The target is an acyl-CoA N-acyltransferase from Pseudomonadota.

Target sequence: MMEQNKLRVSTDWQEFDWQLMHEVLSNTYWAKNIPFAVMQKAVQHSLSFALFYETQQVGFARVITDQATFAYLADVFIVESMQGQGLAQFLLNEIVRHPQLQGLRRFLLATKDAHSLYSKFEFKPLQAPEVFMEINVANIYER

Starting minibinder sequence: SRAEVERVIAAFEALFRELLPLATREADQRFEAAGARLRKAYSGSAEIRRRLNDVYVRYNQEAEELRRQ

Predicted complex (target, then binder):
């Protein structure tokens, strides 16, 4: 069933399955109802990674970054039918090893329930969370 | 088969032409729902998947263009 030699990661957004990504992301708790145009703009202004099994996109991640000092990992998903087979780990390994994401002062993410996954890649809880501030807009894509 | 591919894509493109000019959220949602159904029905075809994606992208680009006018 799952043959890891058939996995491929692409950063070429011209190859991406935009319909799949929009269907998945617009139903996540963090990007509920995201308009297609907003999603596409975000993907195109990020270093974005699509995971393929043979010809089918089966996963995604987006890295907001200047590719020099800072990165933020967002919108990580594996399609439901392919979960539980180590694909998120495969994708993350490709990301953290990516040449354009080396030498950063900070590589940040937020996760509700996947701390054990990201800890495998040296991500740790914030040492000083109190120095971070945000403007948060709840339900920003409310329909 | 190729004939099936062309029929499926032609049907989605016909829906594109019907729904885009309406310029309503409801029409856009109908197009998105139709795309989702076709994607599921033809999930085994890489060609259909790719072509549905192309039409889906174009619909959304043109819908945004209309909203700006």
């Amino acid at each position: 069933m799952m043959e890891q030699n058939k996995l491929r990661v692409s950063t070429d957004w011209q190859e991406f399955d935009w319909q799949l990504m929009h269907e998945v992301l617009s139903n996540t708790y963090w990007a509920k109802n995201i308009p297609f145009a907003v999603m596409q703009k975000a993907v195109q202004h990020s270093l974005s990674f699509a995971l393929f099994y043979e010809t089918q996109q089966v996963g995604f991640a987006r890295v907001i970054t200047d590719q020099a000092t800072f990165a933020y990992l967002a919108d990580v998903f594996i399609v439901e039918s392919m979960q539980g087979q180590g694909l998120a780990q495969f994708l993350l390994n490709e990301i953290v090893r990516h040449p354009q994401l080396q030498g950063l002062r900070r590589f940040l993410l937020a996760t509700k329930d996947a701390h054990s996954l990201y800890s495998k890649f040296e991500f740790k809880p914030l040492q000083a969370p109190e120095v971070f501030m945000e403007i948060n807009v709840a339900n920003i894509y409310e329909r | 088969s190729r004939a099936e591919v062309e029929r499926v894509i032609a049907a989605f493109e016909a829906l594109f032409r019907e729904l885009l000019p309406l310029a309503t959220r409801e029409a856009d949602q109908r197009f998105e729902a139709a795309g989702a159904r076709l994607r599921k029905a033809y999930s085994g075809s890489a060609e259909i998947r790719r072509r549905l994606n192309d039409v889906y992208v174009r619909y959304n680009q043109e819908a945004e263009e209309l909203r700006r006018q």

Nothing here is measured experimentally; all structures and binding outcomes are computational predictions.

The first design changes G to Y at position 35, in the binder's second helix, where the glycine backbone hydrogen-bonds to target Q19. Predicted binding is reduced. The tyrosine lies against Q19 and hydrogen-bonds to the backbone of target W18, and the binder shifts. Binder R39 gains contacts with target E15, F16 and D17 but leaves Q19, while binder R49 loses target T55 and Q56. Making room for the ring probably costs more than the new contacts repay.

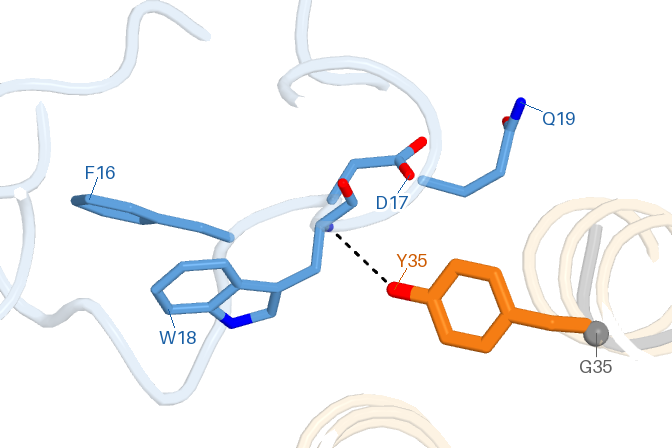
G to Y at position 35 near target F16, D17, W18 and Q19, with the old binder laid onto the new pose, the old residue gray, the new orange and the target blue. These views use one predicted model apiece and draw its polar contacts as dashes; the description keeps to bonds found in a majority of the models.

Again from the starting design, R becomes P at position 25 in the second helix. The arginine rests against target R143 despite their like charges. The modelled interface deteriorates sharply. Proline removes the repulsion but makes no stable target contact, and its missing backbone NH may disturb the helix.

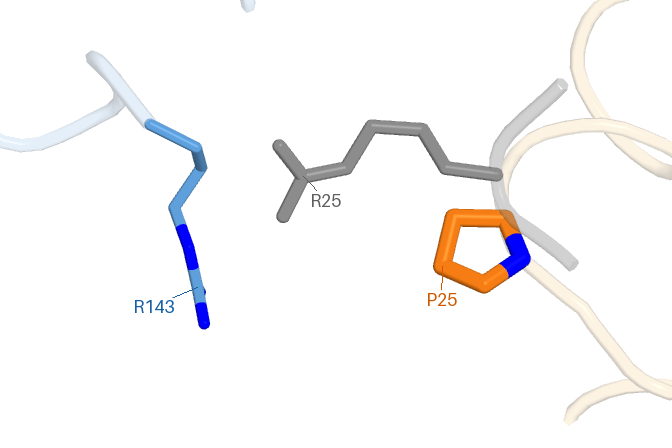
R to P at position 25, beside target R143.

In the binder's third helix, Q61 only grazes target Q40. With Q to M at position 61, the design scores far below the start. No reliable binding pose emerges. A polar side chain may be preferred here, but so faint a contact does not explain the loss.

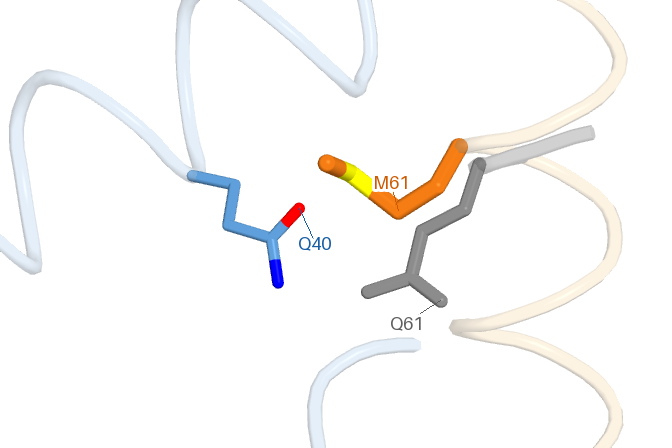
Q to M at position 61, beside target Q40.

The next edit is G to T at position 35, the site of the backbone hydrogen bond to target Q19. It is expected to reduce affinity greatly. The binder cannot be placed with confidence, perhaps because threonine, which branches close to the backbone, crowds a close approach to the target.

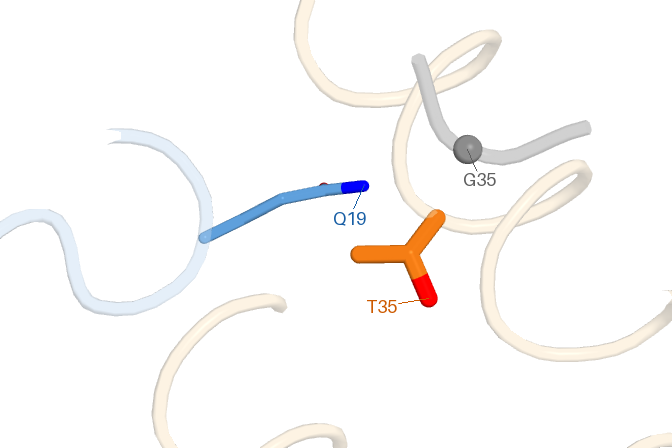
G to T at position 35, with target Q19.

Binder A46, in the third helix, lightly brushes target T55. With A to N at position 46, the modelled interface improves, and this becomes the best design so far. The asparagine hydrogen-bonds to T55, although binder R49 gives up its own bond to T55 and binder N53 stops packing against target W18. The longer, polar side chain seems to suit a hydroxyl-bearing neighbour well enough to offset these losses.

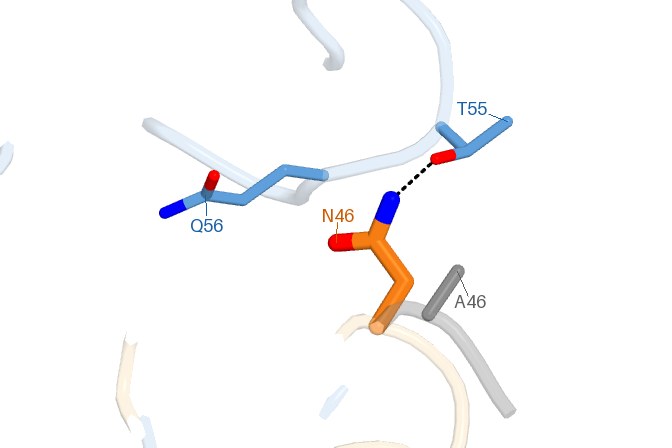
A to N at position 46, with target T55 and Q56.

With N46 carried forward, R becomes W at position 39. This second-helix arginine forms a salt bridge with target D17 and lies against Q19 and L20. Predicted binding is greatly reduced. The pose becomes uncertain, plausibly because a bulky, neutral ring cannot replace the charge pairing.

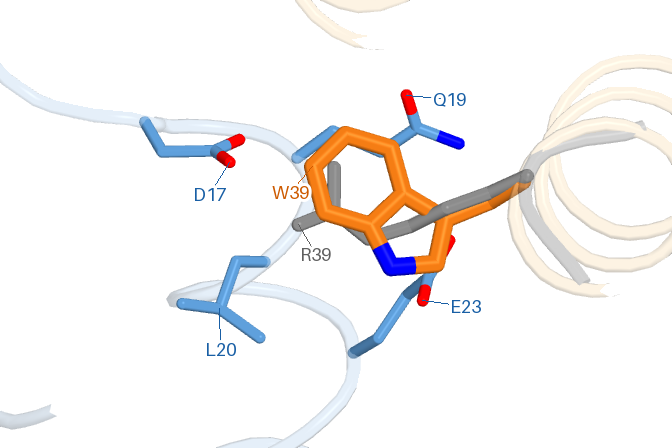
R to W at position 39, laid onto the earlier pose, with target D17, Q19, L20 and E23.

Another design changes Y to P at position 56, in the third helix. The tyrosine nestles against target Q19, H22 and F36 and hydrogen-bonds to H22. The result scores far below the best design so far and has no dependable pose. Proline removes both the aromatic surface and the hydroxyl, and probably bends the helix too; these effects cannot be separated here.

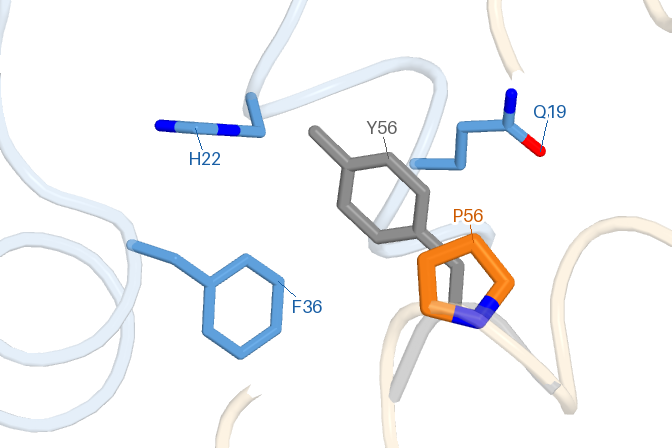
Y to P at position 56, laid onto the earlier pose, with target Q19, H22 and F36.

The edit E to D at position 32 shortens a second-helix side chain that just reaches target H22. The modelled interface deteriorates markedly. Aspartate keeps the charge but holds no consistent target contact. Shorter reach and a weaker preference for helices may both contribute, since the lost contact alone is slight.

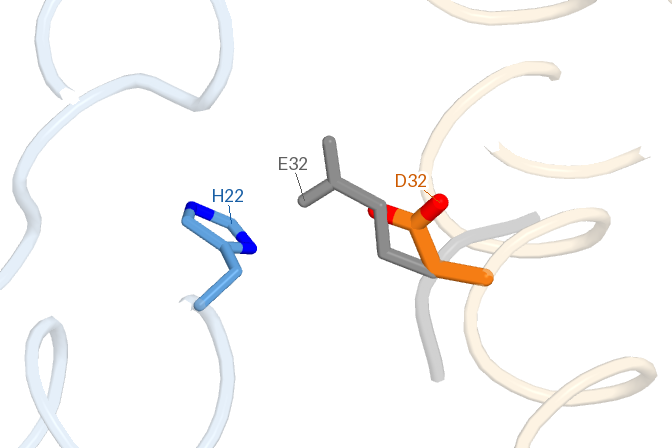
E to D at position 32, beside target H22.

Next, G to A at position 35 adds a methyl group where the binder backbone bonds to target Q19. Predicted binding is reduced. The hydrogen bond survives, so the contacts offer no explanation. Since alanine, threonine and tyrosine all trail glycine, this spot probably has little room for a side chain.

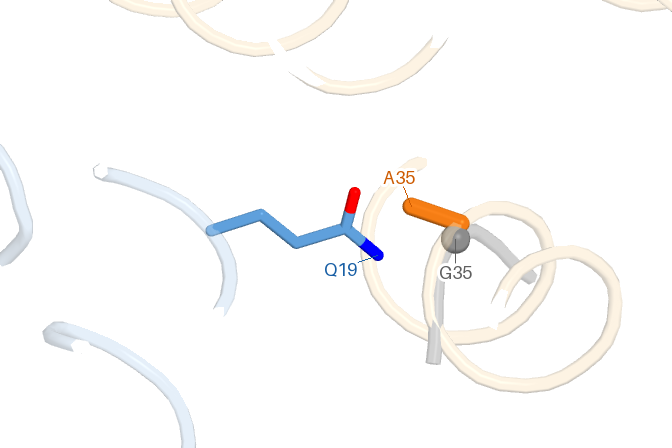
G to A at position 35, with target Q19.

Binder R49, in the third helix, leans on target Q56. Changing R to Q at position 49 is expected to reduce affinity substantially. No convincing pose is found. Glutamine is shorter and neutral, which suggests that reach, positive charge or both matter here.

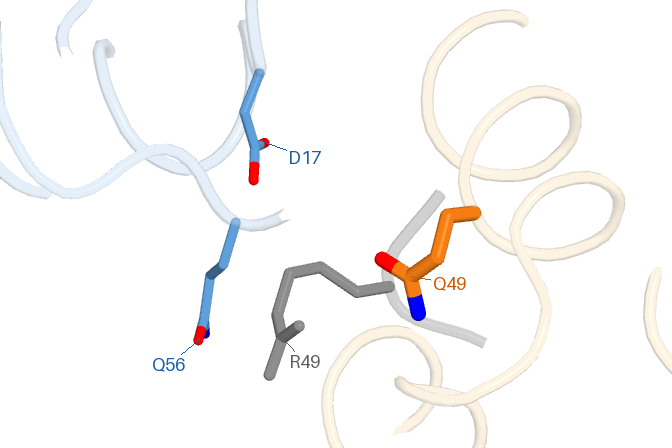
R to Q at position 49, with target D17 and Q56.

Farther along that helix, E becomes N at position 64, where the glutamate skims target A37. Predicted binding is essentially unchanged, and E64 stays. Asparagine makes the same marginal contact, so the negative charge appears to matter little at this edge.

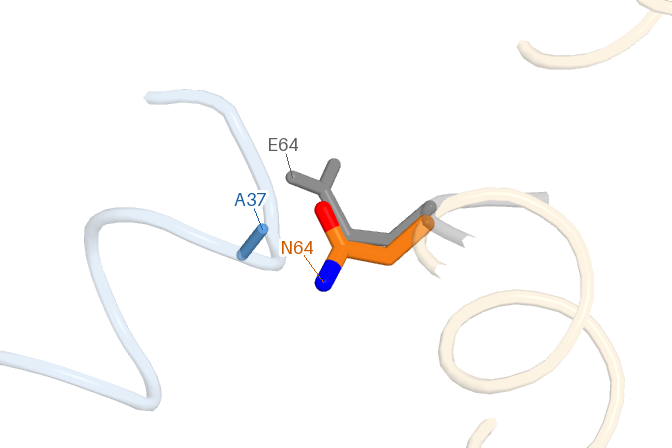
E to N at position 64, beside target A37.

The edit R to Q at position 39 puts a neutral amide in place of the arginine that pairs with target D17 and touches Q19 and L20. This design scores far below the best design so far. Its placement on the target is unreliable, suggesting that hydrogen-bonding ability is no substitute for arginine's charge and length.

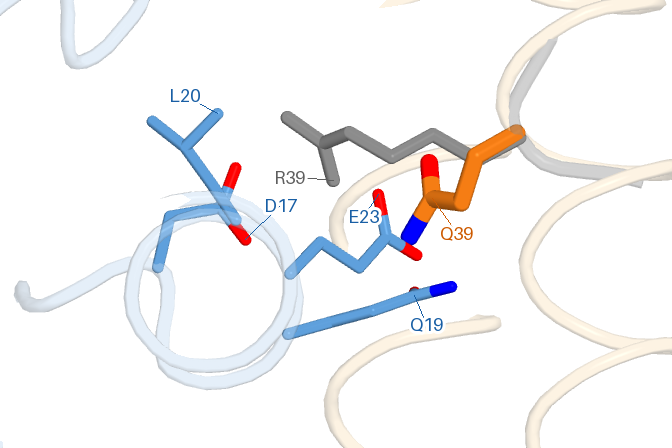
R to Q at position 39, laid onto the earlier pose, with target D17, Q19, L20 and E23.

At the same site, R to E at position 39 reverses the charge that faces target D17. Predicted binding is sharply reduced, again without a trustworthy pose. Glutamate would likely repel D17, but the neutral replacements also fare badly, so the missing salt bridge is the simplest shared explanation.

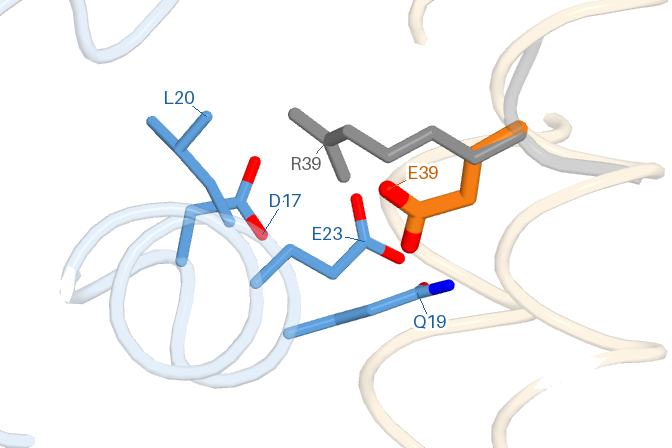
R to E at position 39, laid onto the earlier pose, with target D17, Q19, L20 and E23.

The next design changes E to M at position 32, replacing the glutamate at the fringe of target H22. The edit is expected to enhance affinity and joins N46 in the best design so far. Methionine also touches H22 only lightly, so contacts do not clearly account for the gain. Unlike aspartate, it is long, uncharged and favorable in helices, which may suit a position beside the histidine ring.

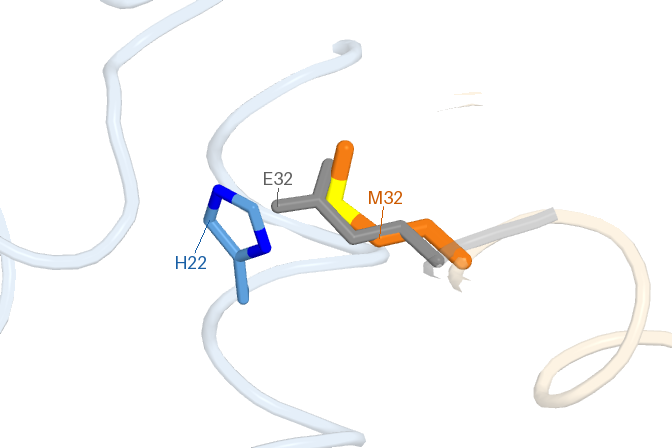
E to M at position 32, beside target H22.

On that background, R becomes K at position 49, where the arginine rests against target Q56. The design scores about level with the best design so far, and R49 is kept. Lysine hydrogen-bonds to Q56, while binder E64 loses its contact with target A37. Set beside the glutamine result, this suggests that either long, positive side chain will serve.

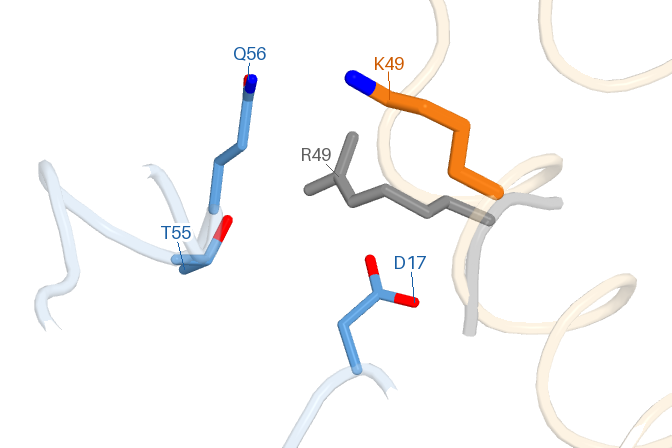
R to K at position 49, with target D17, T55 and Q56.

Binder N60, in the third helix, sits against target F36. With N to F at position 60, the modelled interface improves, and the edit is kept. Phenylalanine meets the same partner, and its aromatic ring probably matches that nonpolar surface better than a polar amide does.

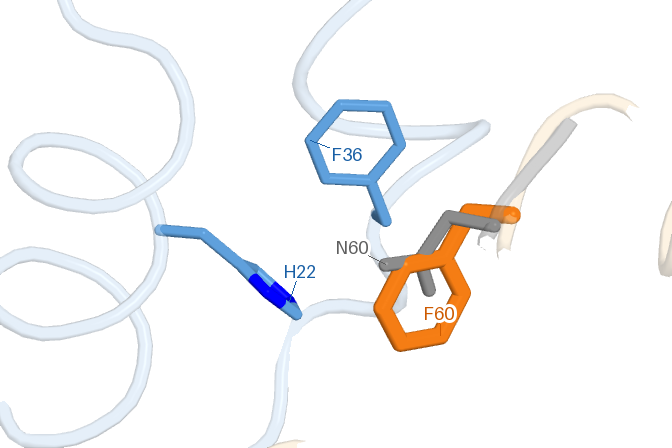
N to F at position 60, with target H22 and F36.

The best design overall combines A to N at position 46, E to M at position 32 and N to F at position 60. It scores far above the start, and its interface is predicted with confidence, with binder M32 now settled against target H22.

Final sequence: SRAEVERVIAAFEALFRELLPLATREADQRFMAAGARLRKAYSGSNEIRRRLNDVYVRYFQEAEELRRQ

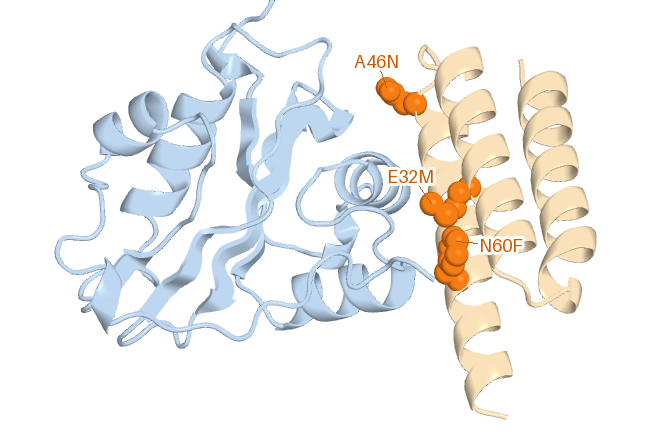
The final complex, with the target pale blue, the binder pale orange and the side chains that differ from the start as orange spheres.

Against this target, the predictions favor a binder whose second and third helices combine polar anchors with nonpolar packing. On the polar side, they favor arginine at binder position 39 for target D17, asparagine at 46 for target T55, and arginine or lysine at 49 beside target Q56. Glycine at binder position 35 is preferred next to target Q19. For packing, they favor binder Y56 across target Q19, H22 and F36, binder F60 on target F36, and binder M32 by target H22. Binder N53 hydrogen-bonds to the backbone of target W18 and Q19, and binder V57 lies against W18, though no edit tests either one.

The predictions disfavor adding a side chain at binder position 35, removing the positive charge at 39 or 49, shortening 32 to aspartate, and placing proline at 25 or 56. They also argue for care at lightly touching positions: 64 tolerates asparagine, but methionine at 61 greatly reduces predicted binding.